User: The surface this binder covers is a patch of strands and loops on the A chain of a type-1 fimbrial protein from Pantoea.

The target sequence is MGYRMLVAVLSLACFPLMAGHKWNVTLPGGRLSFSGEAIVAACQVDGVEKTVDMGQLSSNRFRYAGEYSPAVPFDIRLVNCSPRASHHVSVAFRGLTDTRMPSALSVGDAEDAASGVAIALADAEGRPVGVNSPLEPVWKLLNGTMSLHFIARYVSTTASVKGGRVDATATFLITYF

The starting design, a helical minibinder of 63 residues, is SVIEDIERLIRQIRIVTNFIIAKIEAGDKIEPDDPDLLSLEELIEILEELIEELEEKIEEAQQ

How are its variants judged?

Expert: Each is compared with the working design, the best so far. Every structure and outcome here is computed, and none is measured.

User: The first round is p.Leu43Tyr. What happens?

Expert: Leu43, on the binder's second helix, rests against target Leu142. The variant is a poorer predicted binder. Tyrosine keeps that contact, and binder Asp5 gains bonds to target His88 and Lys140, but binder Glu42 loses its hydrogen bond to the backbone of target Asn143. The larger ring may shift the helix.

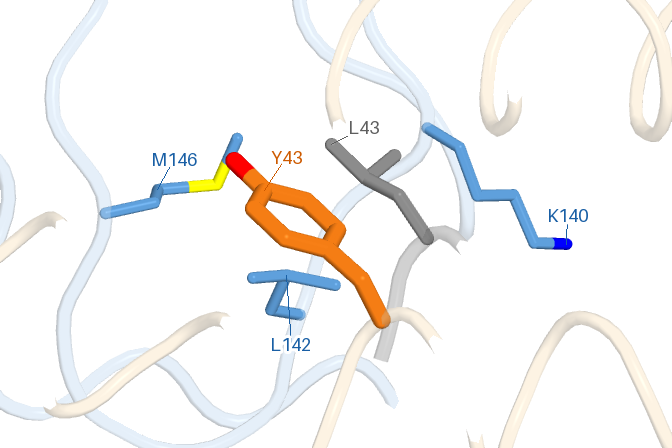
p.Leu43Tyr near target Lys140, Leu142 and Met146, with the old side chain gray, the new one orange and target residues blue. Each close-up shows one of several predicted models, with close polar atoms joined by dashes; some don't hold up in repeat predictions, and the text doesn't count them.

User: What about p.Ser39Trp/p.Ile46Leu?

Expert: On the second helix, Ser39 grazes target Leu142, Thr145 and Met146, while Ile46 lies against target Lys140. This pair is a far poorer predicted binder, with no reliable placement on the target. Tryptophan may not fit, though neither edit is tested alone.

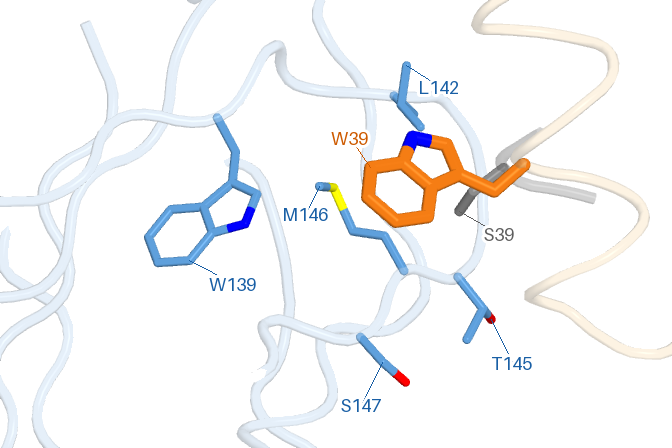
p.Ser39Trp overlaid on the earlier pose, near target Leu142, Thr145 and Met146.

User: And p.Asp36His?

Expert: Asp36, on the second helix, touches and hydrogen-bonds to target His149. With histidine, the design is a much poorer predicted binder. Its docking becomes uncertain, suggesting that the short carboxylate is an important partner for the target's ring.

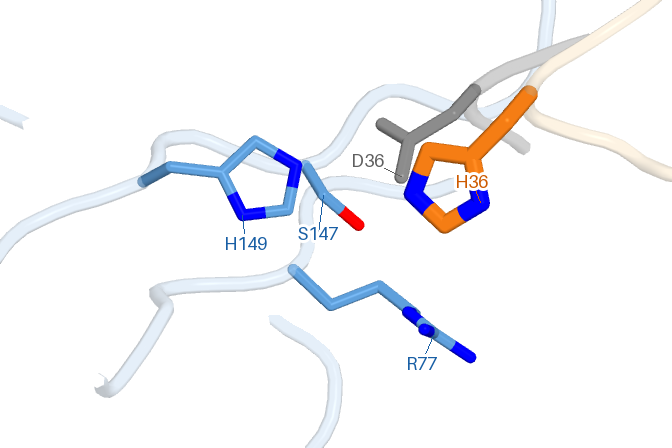
p.Asp36His overlaid on the earlier pose, near target Arg77, Ser147 and His149.

User: How does p.Arg11Asp/p.Glu25Arg fare?

Expert: On the first helix, Arg11 forms a salt bridge with target Glu125 and sits near target Arg127, while Glu25 has no lasting target contact. The result is a poorer predicted binder. Binder Arg25 stays out of contact, and Asp11 puts a negative charge beside target Glu125, so repulsion is the likelier cause.

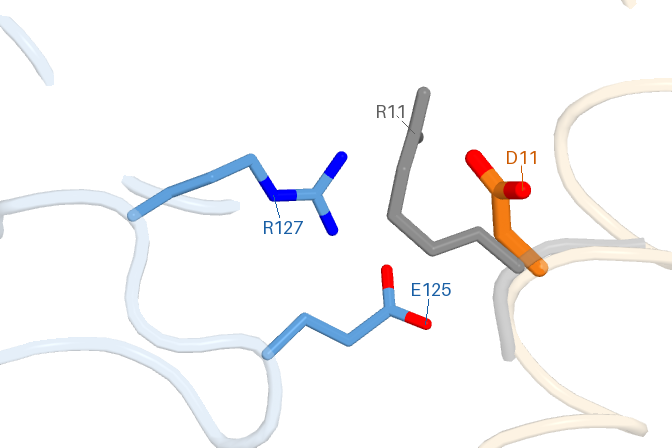
p.Arg11Asp beside target Glu125 and Arg127.

User: What comes of p.Thr17Asn/p.Phe19Leu?

Expert: Both sit on the first helix, where Phe19 leans on target His149 and Thr17 has no steady partner. This is a far poorer predicted binder, lacking a dependable pose. Losing the ring could matter, as could asparagine's low helix propensity.

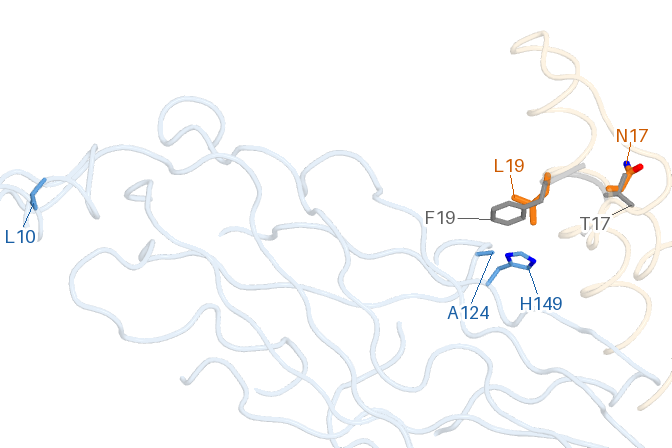
p.Thr17Asn/p.Phe19Leu with target Ala124 and His149.

User: And p.Arg8Asn?

Expert: Arg8, on the first helix, touches target Val138. Predicted binding is about the same, and the edit is not kept. Asparagine makes no lasting contact, so arginine probably contributes little there.

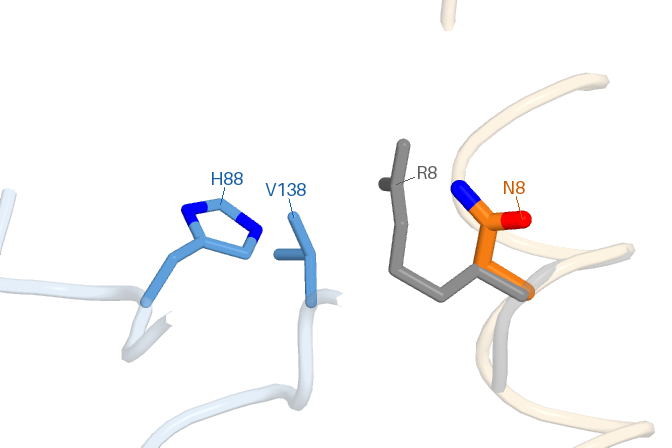
p.Arg8Asn near target His88 and Val138.

User: What does p.Glu42Gln do?

Expert: Glu42, on the second helix, lies against target Leu142 and Asn143, hydrogen-bonding to the latter's backbone and side chain. The variant is a better predicted binder and becomes the working design. Glutamine retains the packing and the backbone bond only. A neutral amide may be easier than a charge to shelter beside leucine.

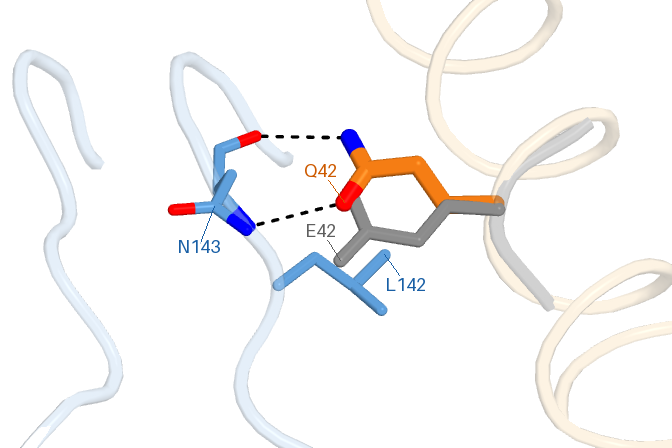
p.Glu42Gln against target Leu142 and Asn143.

User: What about p.Arg14Tyr/p.Gln42Leu?

Expert: Arg14, on the first helix, pairs with target Glu125, and Gln42 meets target Leu142 and Asn143. Together the edits give a far poorer predicted binder that cannot be placed reliably. Tyrosine cannot form the salt bridge, nor leucine the hydrogen bond, and either loss might be responsible.

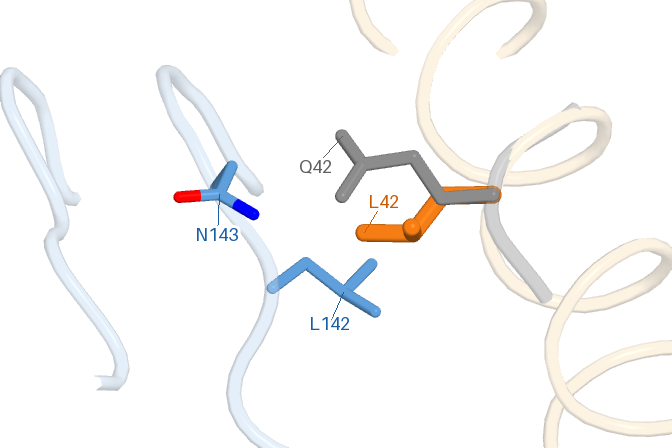
p.Gln42Leu overlaid on the earlier pose, beside target Leu142 and Asn143.

User: How does the round with p.Arg8Ile go?

Expert: Binder Arg8 contacts only target Val138. The isoleucine version is a better predicted binder and is carried forward. It reaches both target Val138 and Trp139, while binder Asp5 gains a hydrogen bond to target His88. A branched hydrocarbon probably suits this nonpolar patch.

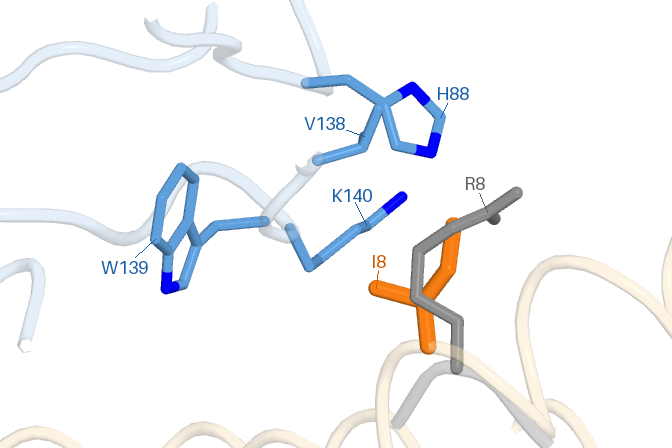
p.Arg8Ile among target His88, Val138, Trp139 and Lys140.

User: And p.Pro35Val?

Expert: Pro35, on the second helix, now touches target Arg77 and Thr145. Valine makes a much poorer predicted binder, with no trustworthy pose. Proline's compact, rigid ring may set the local shape that fits the target.

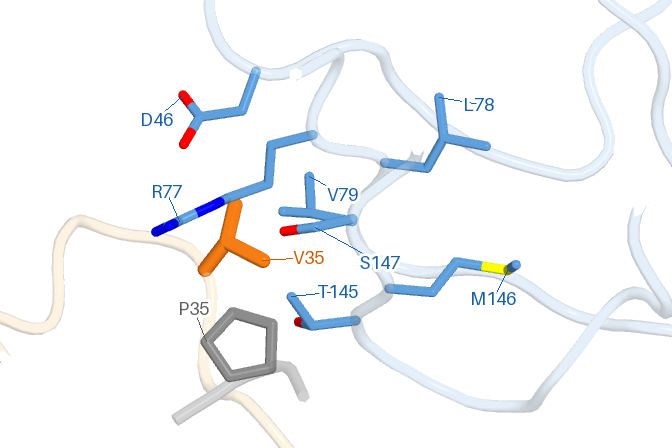
p.Pro35Val overlaid on the earlier pose, near target Arg77 and Thr145.

User: What about p.Phe19Met/p.Pro35Val?

Expert: Binder Phe19 meets target His149, and binder Pro35 meets target Arg77 and Thr145. Again the variant is a far poorer predicted binder with uncertain docking. Valine alone does this too, so the round says little about methionine.

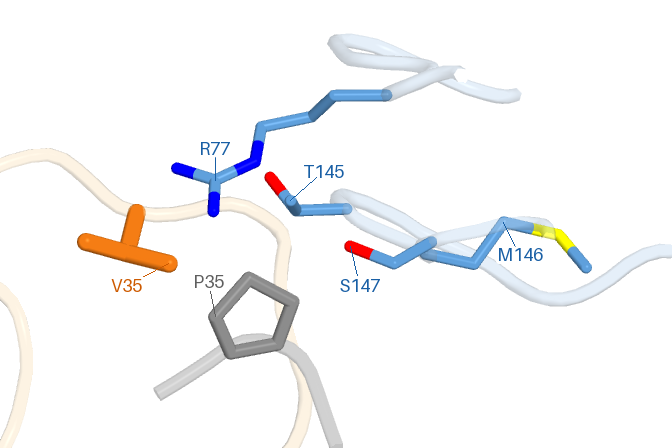
p.Pro35Val overlaid on the earlier pose, with target Arg77, Thr145, Met146 and Ser147.

User: What happens with p.Asp36Thr?

Expert: Binder Asp36 hydrogen-bonds to target His149. This variant is a poorer predicted binder. Threonine holds no steady contact, and neighboring Pro35 lets go of target Arg77 and Thr145. As with histidine, the likely problem is that it cannot reproduce the carboxylate's interaction.

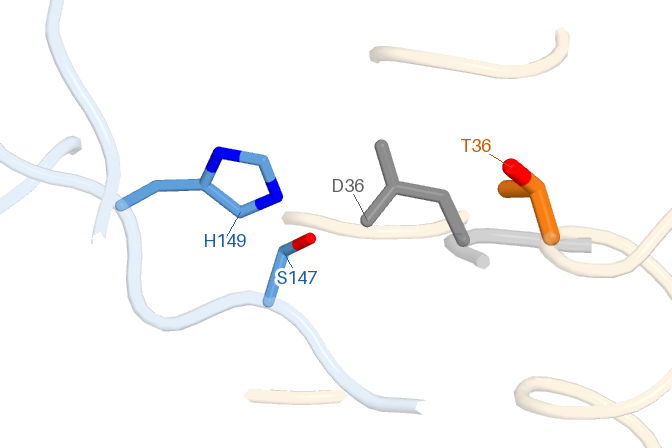
p.Asp36Thr near target Ser147 and His149.

User: And p.Asp5Glu/p.Gln12Lys?

Expert: On the first helix, Asp5 hydrogen-bonds to target His88, while Gln12 lies over target Trp139 and Lys140 and bonds to the latter's backbone. The pair is a far poorer predicted binder, without a settled pose. The new lysine may lose that bond and repel target Lys140, but the longer acid could also contribute.

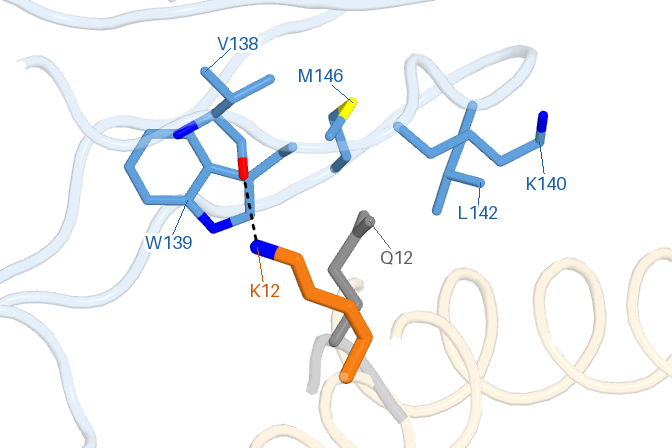
p.Gln12Lys with target Val138, Trp139 and Lys140.

User: How about p.Phe19Trp?

Expert: Binder Phe19 touches only target His149. Predicted binding is essentially unchanged, so phenylalanine stays. Tryptophan adds contacts with target Pro73 and Ala124 and a hydrogen bond to His149, and binder Arg11 bonds to the backbone of target Val138. The contacts do not explain why no gain follows.

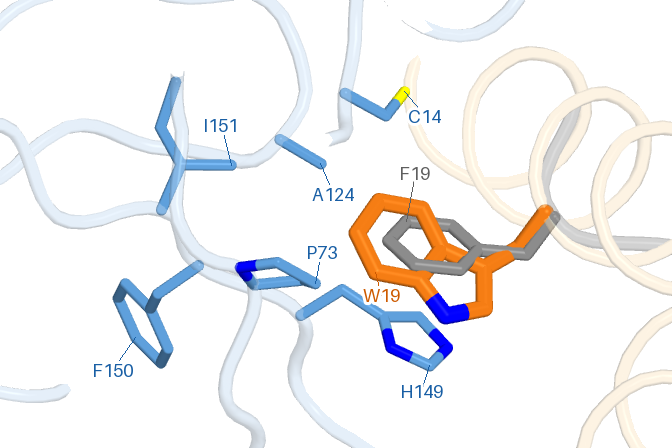
p.Phe19Trp near target Pro73, Ala124 and His149, with the old binder overlaid on the new pose.

User: What does p.Ile8Glu/p.Ile46Thr do?

Expert: Binder Ile8 covers target Val138 and Trp139, and binder Ile46 touches target Lys140. The result is a much poorer predicted binder with no reliable placement. Both edits make nonpolar contacts more polar, a plausible cost that cannot be divided between them.

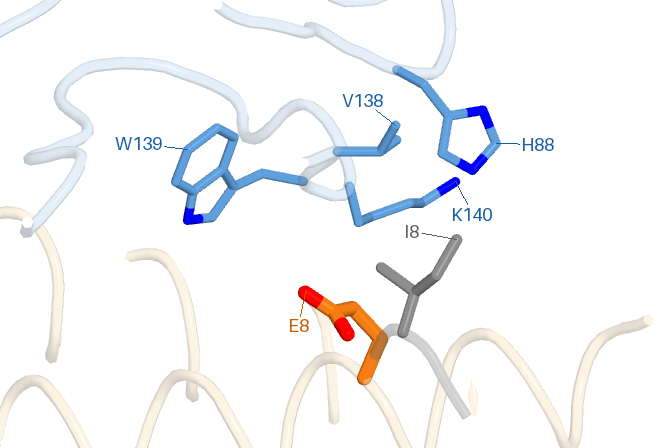
p.Ile8Glu with target Val138, Trp139 and Lys140.

User: And p.Phe19Arg/p.Lys29Phe?

Expert: Binder Phe19 rests on target His149, while Lys29, in a binder loop, has no regular target contact. This is a comparable predicted binder and is not adopted. Arginine touches and hydrogen-bonds to target His149, and the new phenylalanine finds no partner. That bond may offset binder Ile15 losing target His149 and binder Pro35 losing both its contacts.

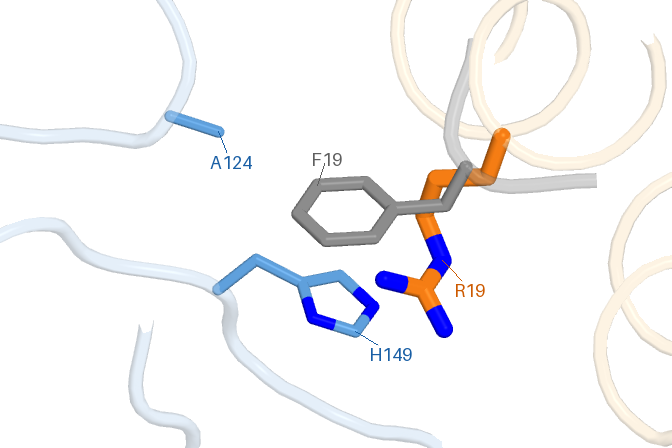
p.Phe19Arg beside target Ala124 and His149.

User: What about p.Leu43Trp?

Expert: Binder Leu43 sits against target Leu142. With tryptophan, the design is a far poorer predicted binder. The ring adds contact with target Met146 and a hydrogen bond to the backbone of target Lys140, but binder Ile46 loses its hold on that lysine. Together with tyrosine's result, this suggests that bulk here disturbs neighboring contacts.

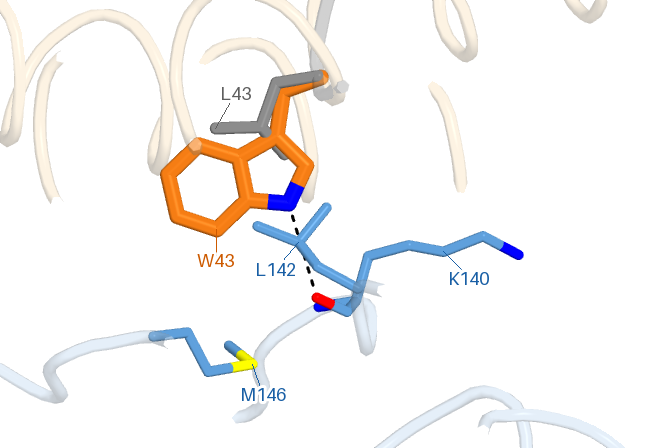
p.Leu43Trp among target Lys140, Leu142 and Met146.

User: How does p.Phe19Leu/p.Leu43Lys fare?

Expert: The old residues touch target His149 and Leu142, respectively. This variant is a far poorer predicted binder, and its pose is unresolved. A charge beside target Leu142 may be costly, though leucine at binder position 19 is not tested separately.

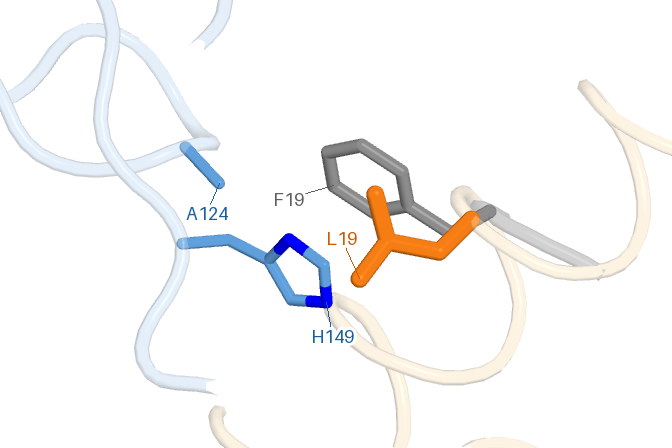
p.Phe19Leu overlaid on the earlier pose, near target Ala124 and His149.

User: And p.Leu9Val/p.Ile15Arg?

Expert: On the first helix, Leu9 touches target Lys140, and Ile15 touches target Ala124, Glu125 and His149. The pair is a better predicted binder and becomes the working design. Valine keeps the lysine contact. Arginine lies against target Ala124 and Trp139, forms salt bridges with target Asp123 and Glu125, and hydrogen-bonds to the backbone of target Val138. Binder Asn18 gains a bond to the backbone of target Ala124, while binder Pro35 loses target Arg77. Matching the acidic patch is the likely benefit, although neither edit is isolated.

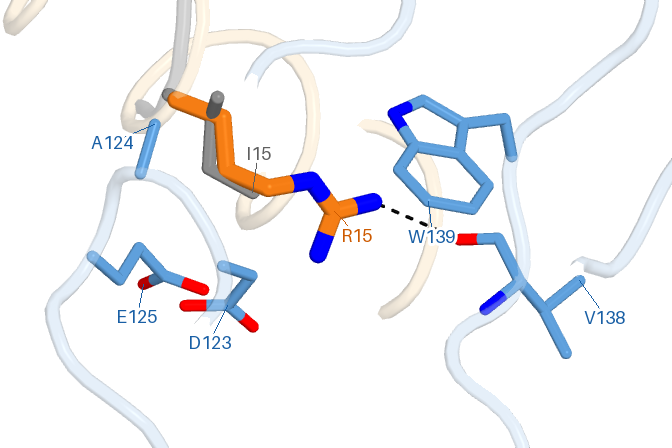
p.Ile15Arg near target Asp123, Glu125, Val138 and Trp139, with the old binder overlaid on the new pose.

User: Which design comes out on top?

Expert: The one carrying p.Arg8Ile/p.Leu9Val/p.Ile15Arg/p.Glu42Gln. It is a far better predicted binder than the start, and its interface is modelled with confidence.

Its sequence is SVIEDIEIVIRQIRRVTNFIIAKIEAGDKIEPDDPDLLSLEQLIEILEELIEELEEKIEEAQQ

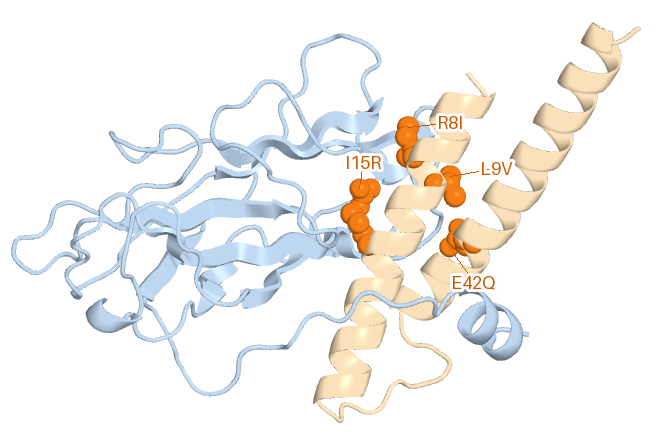
The final complex, with the target pale blue, the binder pale orange and side chains that differ from the start as orange spheres.

User: What does this target want from a binder?

Expert: On the binder's first helix, the predictions favor nonpolar isoleucine at position 8, against target Val138 and Trp139. With evidence only from paired edits, they also favor arginines at 11, 14 and 15 around the target's acidic Asp123 and Glu125, and glutamine at 12 to bond with the backbone of target Lys140. Binder Asp5, Val9 and Ile46 surround that lysine. Position 19, facing target His149, accepts phenylalanine, tryptophan or, in one paired variant, arginine.

On the second helix, they favor proline at 35, aspartate at 36 for target His149, neutral glutamine at 42 for the backbone of target Asn143, and leucine at 43 against target Leu142. They disfavor large rings at 43 and the replacements tried at 35 and 36. Less certainly, they argue against bulk at 39, acids at 8 or 11, and lysine at 12 or 43.